A tryptophan, set in a loop just ahead of a closely spaced pair of cysteines, is the most distinctive residue of the site examined here. It belongs to a thioredoxin domain-containing protein from Lahexavirus, against which a 91-residue minibinder was varied in successive rounds. Every structure and outcome below reflects how a computational model saw the interface, and none was measured in a laboratory.

The target sequence was: MTNVKFFTAAWCVNCKNIKPVVEQYANVEYVDIDTEAGMEAASKLGIRGIPTLVKEDGEKISGANIHKVKEFLGVM

The starting binder, which served as the first lead, was: NNLSEEEIQRILRKAYFYVDLILAQLEESEEEGLDFTEEDAVEQLYRMFMYRVERNRMSPEVKERVAEEVVRRLEEKNPEVAEKFLKKISQ

A model of the two together, with the target as the first chain:
């Protein structure tokens, strides 16, 4: 099962929308960008928006398109 | 006014970071044909702003000041989003 970092914030509606699908198909480490540590992590990785999922190899996807999220997670 | 000037400046620095992030997301989405719209950006800005208001327990005076500075930052980068954000917080 894929391991991902899920960059998110409490005020992010699209993050809430994709969360169930991401949790179904991946092991999730949440990074709250509304914290100092999360801001630093997002800046280091060049995160340009939320939600963003980052795989262990550095591949990432942004946005709330469920089909693309599933494809990114290797689910079809 | 229930917050010190130093506290207000810390709040503004964080708010500016998230404003810049949301606007960059919109710009990338428009350039690449992605699914994050101007309406989405305005809604997310509103929720981000209200989250700051509630979490910092801003008095009406502090809320108004922070809102003015957020609008000014938005106007510098995307006047159409700034106008829609201002309308939304004025309702």
């Amino acid at each position: 099962m894929t391991n991902v970092k899920f960059f998110t914030a409490a005020w992010c509606v699209n993050c809430k929308n994709i969360k169930p699908v991401v949790e179904q198909y991946a092991n999730v480490e949440y990074v709250d960008i509304d914290t100092e540590a999360g801001m630093e992590a997002a800046s280091k990785l060049g995160i340009r928006g939320i939600p963003t999922l980052v795989k262990e190899d550095g591949e990432k996807i942004s946005g709330a398109n469920i089909h693309k999220v599933k494809e990114f997670l290797g689910v079809m | 006014n229930n917050l010190s000037e130093e506290e207000i400046q810390r709040i503004l620095r964080k708010a500016y970071f998230y404003v810049d992030l949301i606007l960059a997301q919109l710009e990338e989405s428009e350039e690449e044909g992605l699914d994050f719209t101007e309406e989405d950006a305005v809604e997310q800005l509103y929720r981000m702003f209200m989250y700051r208001v509630e979490r910092n327990r801003m008095s009406p005076e502090v809320k108004e000041r922070v809102a003015e500075e957020v609008v000014r930052r938005l106007e510098e980068k995307n006047p159409e989003v700034a106008e829609k954000f201002l309308k939304k917080i004025s309702q």

Two binder helices faced the target. The first ran from the target's Asp34 and Met39 to its loop spanning Arg48 to Ile50, while the second lay against its tryptophan, Trp11. Replacements were always made in the binder, on whichever design was the current lead.

The first round changed Met48 to Tyr and Arg52 to His in the second helix. The methionine had rested on target Trp11, and the arginine had formed a salt bridge with target Asp34. The variant was predicted to underperform the current lead by a wide margin. Tyr48 still met the tryptophan, but His52 offered only a hydrogen bond, and binder Ile22 lost Trp11. Weaker charge pairing, crowding by the new ring, or both may have been responsible.

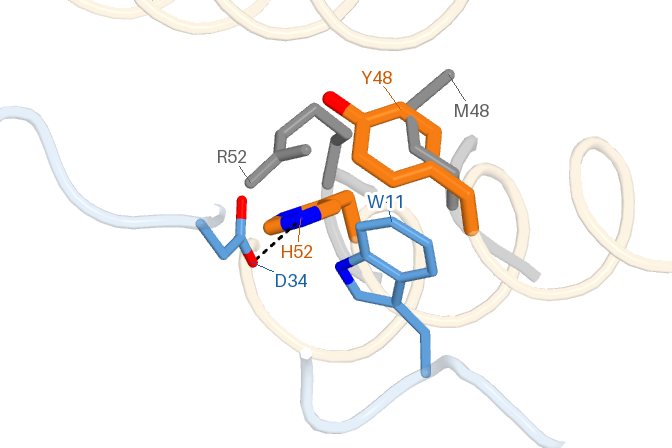
Arg52 to His and Met48 to Tyr near Trp11 and Asp34, with old side chains in gray, new ones in orange and target residues in blue. Dashes in these pictures mark polar contacts in a single prediction; the text counts only contacts that most of the models share.

The second round combined Glu28 to Pro, in the first helix, with Arg52 to Glu. The original residues had made salt bridges with target Arg48 and Asp34, respectively. Predicted binding trailed far behind that of the current lead. Pro28 found no stable partner, and Glu52 brought a negative charge close to the aspartate. Repulsion and proline's tendency to disrupt helices were both plausible causes.

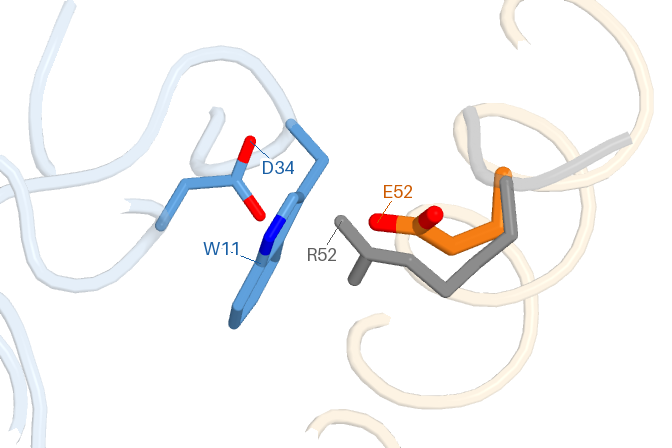
Arg52 to Glu, shown with target Trp11 and Asp34.

Next came Phe17 to Trp and Met48 to Arg, at positions that had touched target Met39 and Trp11, respectively. For this pair, computed binding was lower. Trp17 reached target Ile33, Met39 and Ala42, and Arg48 of the binder paired with target Asp34, but the pose shifted and binder Tyr18 left Trp11. The new contacts apparently did not make up for the disturbed packing around the tryptophan.

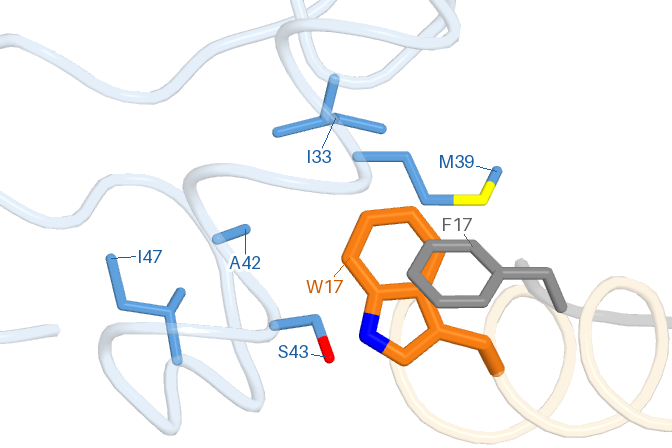
Phe17 to Trp beside target Ile33, Met39 and Ala42.

The fourth round changed Ile22 to Leu and Gln25 to His, both in the first helix. Ile22 had lain against target Trp11, while Gln25 had covered target Gly49 and hydrogen-bonded to the backbone of Ile50. According to the model, the pair probably left the binder binding much less tightly. Both new residues merely grazed the target around its Arg48, and binder Tyr18 lost its hydrogen bonds. Leucine branches differently from isoleucine and may have fitted the tryptophan poorly, though its effect was not isolated.

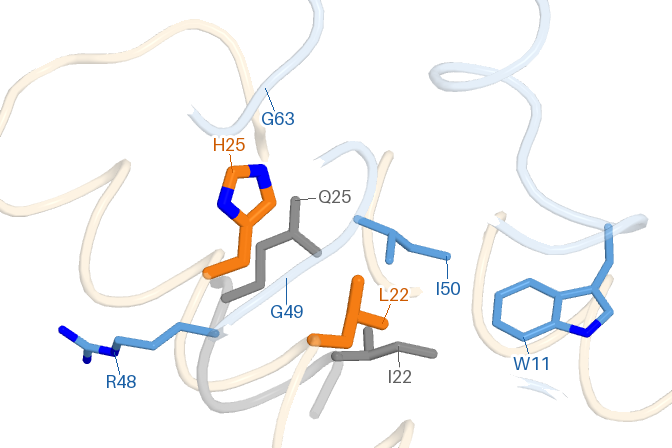
Gln25 to His and Ile22 to Leu, with target Trp11, Arg48, Gly49 and Ile50.

Phe36 to Tyr altered a loop residue that had only brushed target Asn14. This binder was predicted to perform like the current lead, which was retained. The tyrosine made the same faint contact, suggesting that its added hydroxyl had little to engage.

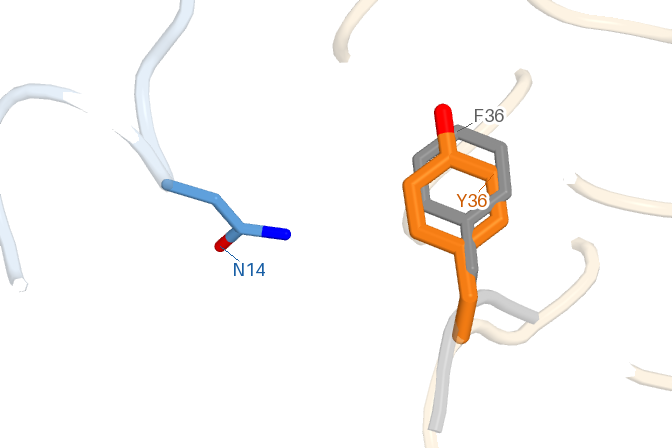
Phe36 to Tyr near target Asn14.

The sixth round paired Gln25 to Tyr with Met48 to Ala, replacing the residues that met target Gly49 and Ile50 on one side and Trp11 on the other. Modelled binding fell well short of the current lead's. Neither new residue held a lasting contact, and binder Arg47 also came away from Trp11. Alanine was presumably too short to reach the ring, and tyrosine may have been too bulky beside the target loop.

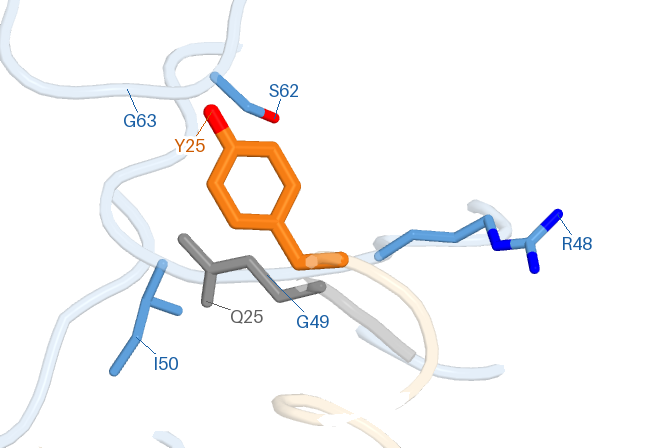
Gln25 to Tyr beside target Arg48, Gly49 and Ile50.

Ala24 to Ser and Glu28 to Leu both faced target Arg48, which the alanine had skimmed and the glutamate had held in a salt bridge. Predicted binding was higher, and this variant became the current lead. Ser24 hydrogen-bonded to the arginine, Leu28 lay against it, and binder Glu27 took over the salt bridge. Arginine has a nonpolar stem as well as a charged tip, so this mixed surrounding probably suited it, although the gain could not be divided between the two replacements.

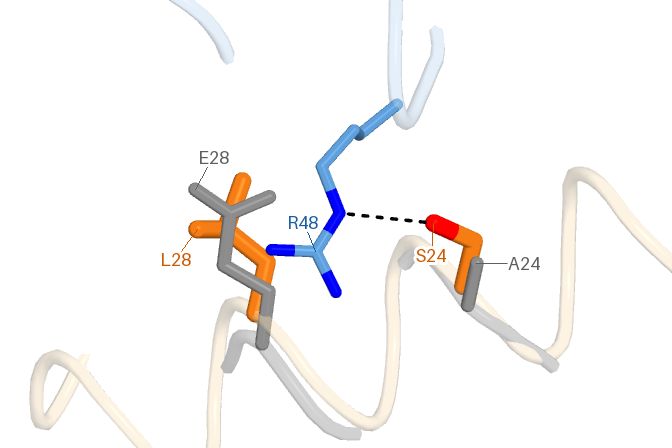
Ala24 to Ser and Glu28 to Leu around target Arg48.

The eighth round changed Glu31 to Asp, at the end of the first helix, and Gln44 to Leu, in the second. Glu31 had formed another salt bridge with target Arg48, and Gln44 had leaned on target Trp11. The computed result was that the binder probably bound less tightly. Asp31 lost the arginine, perhaps for want of reach. Leu44 touched target Trp11 and Cys12, but binder Ile22 slipped off the tryptophan, and the salt bridge from binder Lys14 to target Asp34 disappeared.

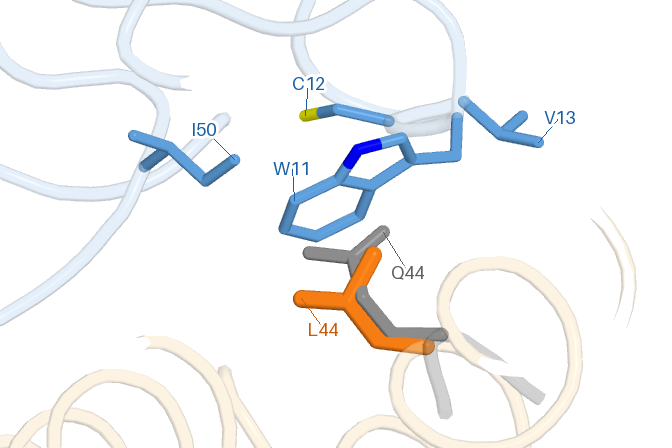
Gln44 to Leu near target Trp11 and Cys12.

Leu28 to Trp was then assessed alone, enlarging a side chain that had rested on target Arg48. The binder was predicted to underperform the current lead. Trp28 touched both Arg48 and Ser62 of the target, but binder Ser24 lost its hydrogen bonds to the arginine and binder Leu21 lost target Gly49. The large ring seemed to unsettle its neighbours' fit against the loop.

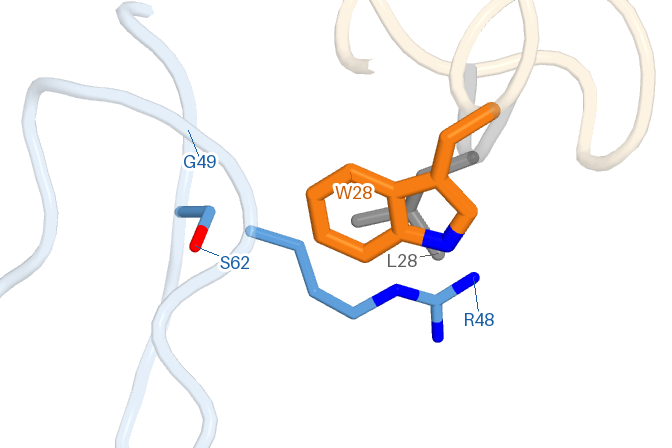
Leu28 to Trp with target Arg48, Gly49 and Ser62.

The tenth round changed Tyr18 to Ala in the first helix. The tyrosine had touched target Trp11, Ile33, Asp34 and Met39, hydrogen-bonding to the aspartate and to the Ile33 backbone. Predicted binding surpassed that of the current lead, and the replacement was carried forward. Ala18 met only Trp11, and the Lys14 salt bridge was lost, but binder Phe17 and Leu21 both gained target Ile33, with Leu21 also reaching target Ile47. For all its contacts, the tyrosine had probably kept the helix from settling onto this hydrophobic patch.

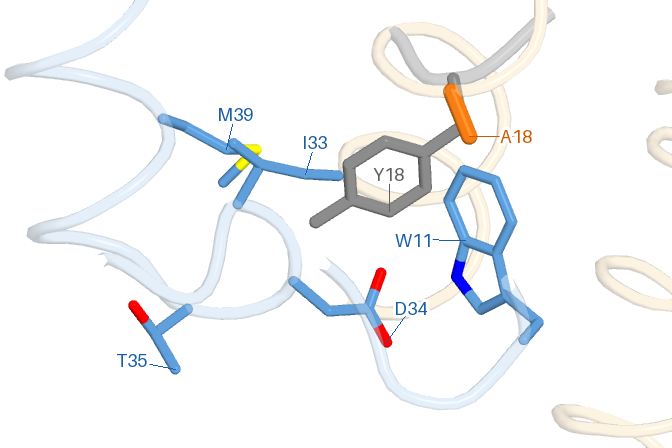
Tyr18 to Ala among target Trp11, Ile33, Asp34 and Met39.

Gly33 to Glu and Arg47 to Ser followed. The glycine, in a binder loop, had no regular partner, while the arginine, in the second helix, lay against target Val13. Computed binding held steady, and the lead was unchanged. Glu33 remained free of the target, and Ser47 hydrogen-bonded to the backbone of target Trp11. Neither original side chain appeared essential.

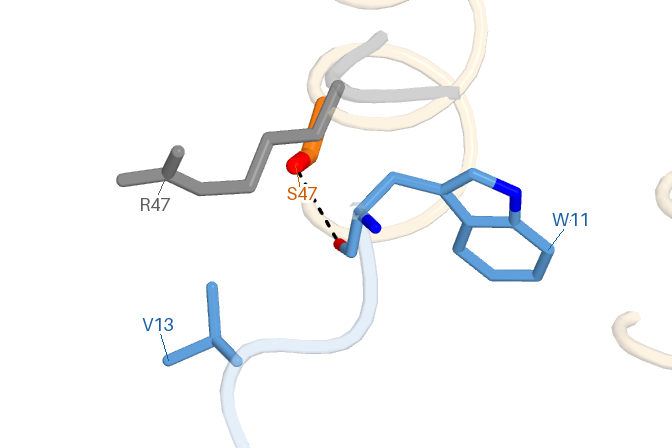
Arg47 to Ser near target Trp11 and Val13.

The twelfth round combined Leu34 to Asp with Gln44 to Tyr. The loop leucine had been in slight contact with target Lys68, and the glutamine had abutted target Trp11. In the model, the pair probably loosened binding. Asp34 of the binder just reached target Gly63, while Tyr44 touched target Trp11, Cys12 and Asn14 and hydrogen-bonded to Asn14 and the Ile50 backbone. These gains did not explain the decline, though the loss of the salt bridge between binder Glu31 and target Arg48 may have contributed.

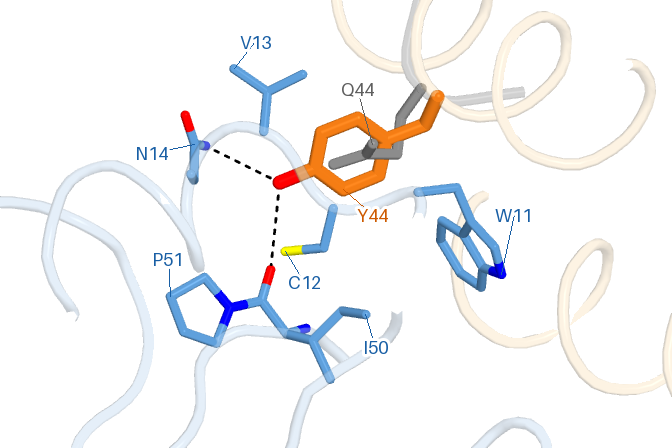
Gln44 to Tyr with target Trp11, Cys12, Asn14 and Ile50.

Arg13 to Lys and Leu28 to Gln replaced a salt-bridge partner of target Glu36 and a residue lying along target Arg48. The binder was predicted to perform on a par with the current lead and was not adopted. Both interactions survived, presumably because lysine kept the charge and glutamine was similar enough to leucine in size.

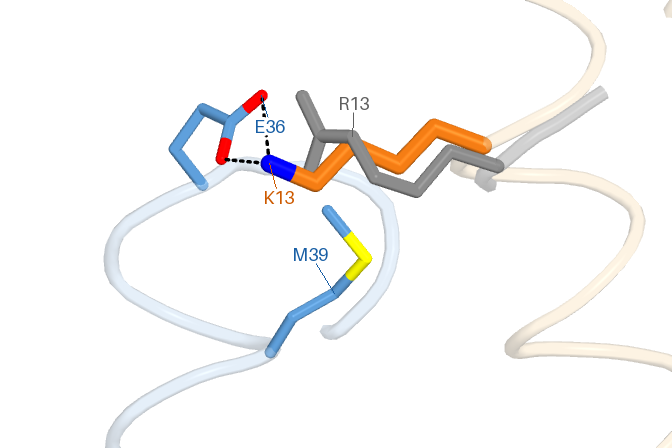
Arg13 to Lys near target Glu36 and Met39.

The fourteenth round returned Leu28 to Glu and changed Arg47 to Gln, at positions touching target Arg48 and Val13, respectively. Modelled binding resembled that of the current lead, which stayed in place. Glu28 still lay along the arginine, Gln47 only skirted target Trp11 and Val13, and binder Gln44 gained a hydrogen bond to the Trp11 backbone. Position 28 evidently did not have to be hydrophobic.

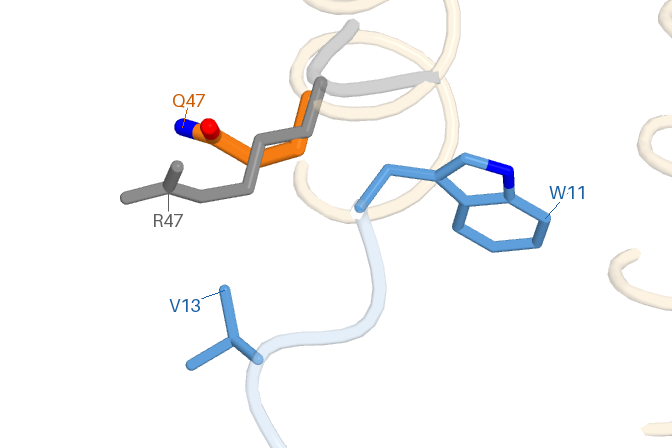
Arg47 to Gln beside target Trp11 and Val13.

Phe17 to Ile and Leu21 to Asn were tried together. Phe17 had covered target Ile33, Met39 and Ala42, while Leu21 had spanned target Ile33 and the stretch from Ile47 to Ile50. Predicted binding was far lower. Ile17 kept only Met39 and Asn21 only Ile33. A short, polar asparagine was probably ill suited to this hydrophobic surface, though the isoleucine may have shared in the loss.

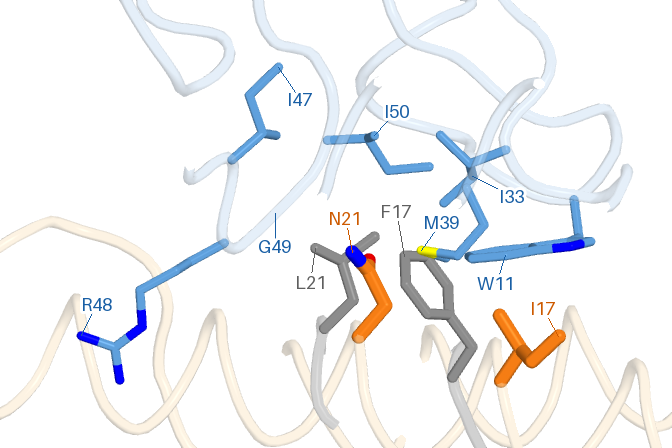
Leu21 to Asn and Phe17 to Ile facing target Ile33, Met39 and Ile47 to Ile50.

The sixteenth round changed Arg13 to Ile and Leu21 to Phe. The arginine had paired with target Glu36, and the leucine had sat between target Ile33 and the Arg48 loop. The prediction was that the binder probably held the target less tightly. Ile13 made no persistent contact. Phe21 gained target Met39 but lost Ile47, and binder Ser24 and Gln25 lost hydrogen bonds to the backbone of target Arg48. The missing charge, a ring wedging the loop away, or both could have accounted for this.

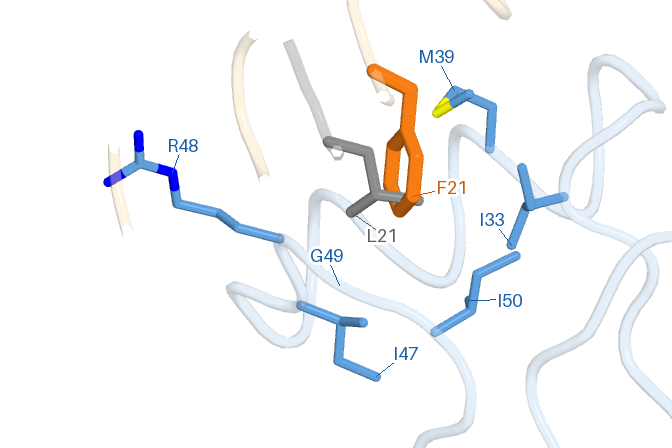
Leu21 to Phe among target Ile33, Met39, Ile47 and Arg48.

Gln25 to His was next combined with Arg47 to Asp. Gln25 had covered target Gly49 and hydrogen-bonded to the backbones of target Arg48 and Ile50, while binder Arg47 had touched target Val13. The variant was predicted to outperform the current lead and took its place. His25 kept Gly49 and the backbone-to-backbone bond with Arg48, binder Gln44 took over the bond to Ile50, and Asp47 lay only lightly against target Trp11 and Val13. These contacts did not clearly explain the gain. The same histidine had accompanied a large predicted loss in the fourth round, which pointed to Leu22 or the earlier background as the difficulty there.

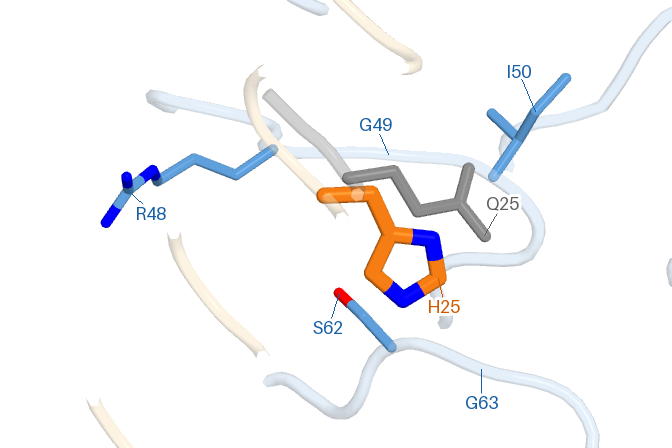
Gln25 to His beside target Arg48, Gly49 and Ile50.

The eighteenth round changed Leu21 to Met and Ser24 to Ala. The leucine had bridged target Ile33 and the Arg48 loop, and the serine had hydrogen-bonded to that arginine. Computed binding was comparable to that of the current lead, which was kept. Met21 retained target Ile47, Arg48 and Gly49, and Ala24 still touched the arginine, although binder His25 lost its backbone bond. A flexible hydrophobic chain apparently sufficed at position 21, and the serine hydroxyl seemed dispensable.

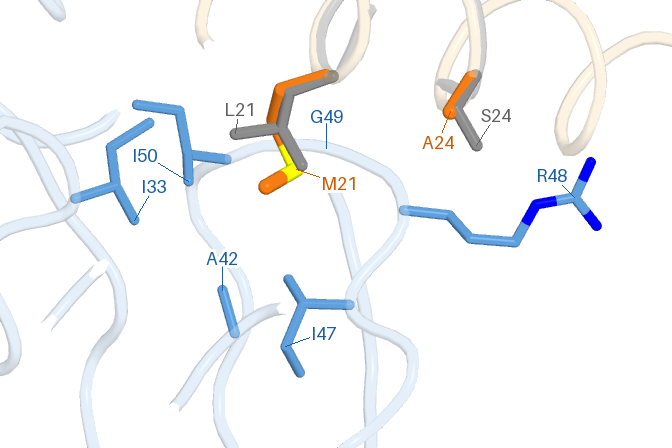
Leu21 to Met and Ser24 to Ala, with target Ile33, Ile47, Arg48 and Gly49.

Phe17 to Gln removed the ring that had covered target Ile33, Met39 and Ala42. Predicted binding was essentially unchanged, and the replacement was not retained. Gln17 touched only Met39. Because Ile17 had been reduced to the same contact, this tolerance suggested that Asn21 had caused most of the loss in the fifteenth round.

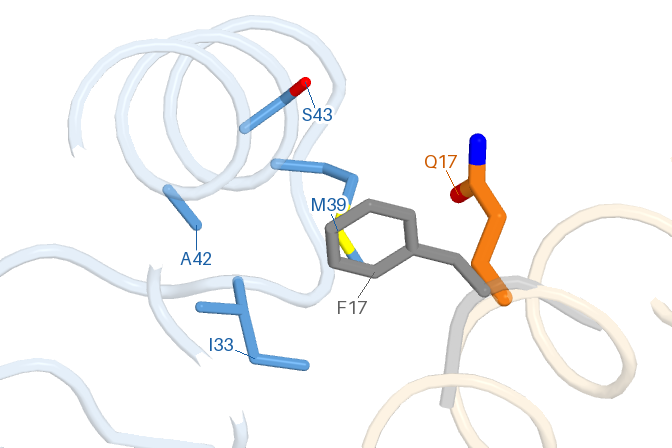
Phe17 to Gln near target Ile33, Met39 and Ala42.

The best design overall came from the seventeenth round and was predicted to bind far better than the starting binder, with a confidently modelled interface. It carried Tyr18 to Ala, Ala24 to Ser, Gln25 to His, Glu28 to Leu and Arg47 to Asp.

Its sequence was: NNLSEEEIQRILRKAYFAVDLILSHLELSEEEGLDFTEEDAVEQLYDMFMYRVERNRMSPEVKERVAEEVVRRLEEKNPEVAEKFLKKISQ

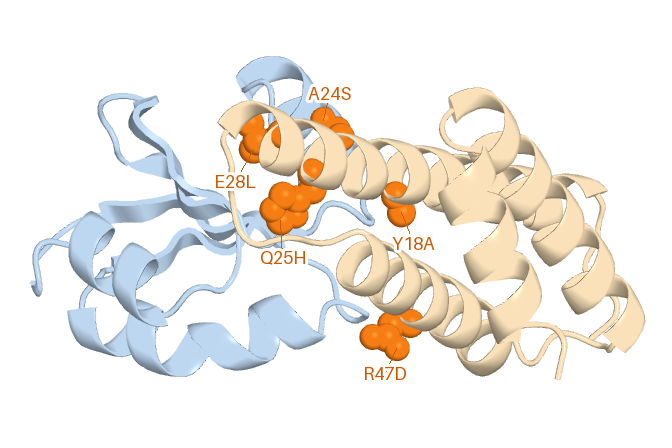
The final complex, with the target in pale blue, the binder in pale orange and the side chains that differ from the start as orange spheres.

Taken together, the predictions favored a close hydrophobic fit with charge pairs around it. Target Trp11 was enclosed by binder Ala18, Ile22, Gln44, Met48 and Tyr51. Small alanine was preferred to tyrosine at position 18, whereas every variant altering position 22, 44 or 48 fared worse, though always alongside a second replacement. Binder position 21, between target Ile33 and the Arg48 loop, called for leucine or methionine rather than a short polar or aromatic residue. Around target Arg48 and Gly49, the model favored a small residue at binder position 24, glutamine or histidine at 25, a medium-sized side chain at 28, and glutamates at 27 and 31. The target's Asp34 and Glu36 were best met by Arg52 and by arginine or lysine at position 13, while binder positions 17, 33, 36 and 47 allowed some latitude. The predictions argued against an acid facing target Asp34, proline within the first helix, and bulky rings that add contacts of their own while displacing those of their neighbours.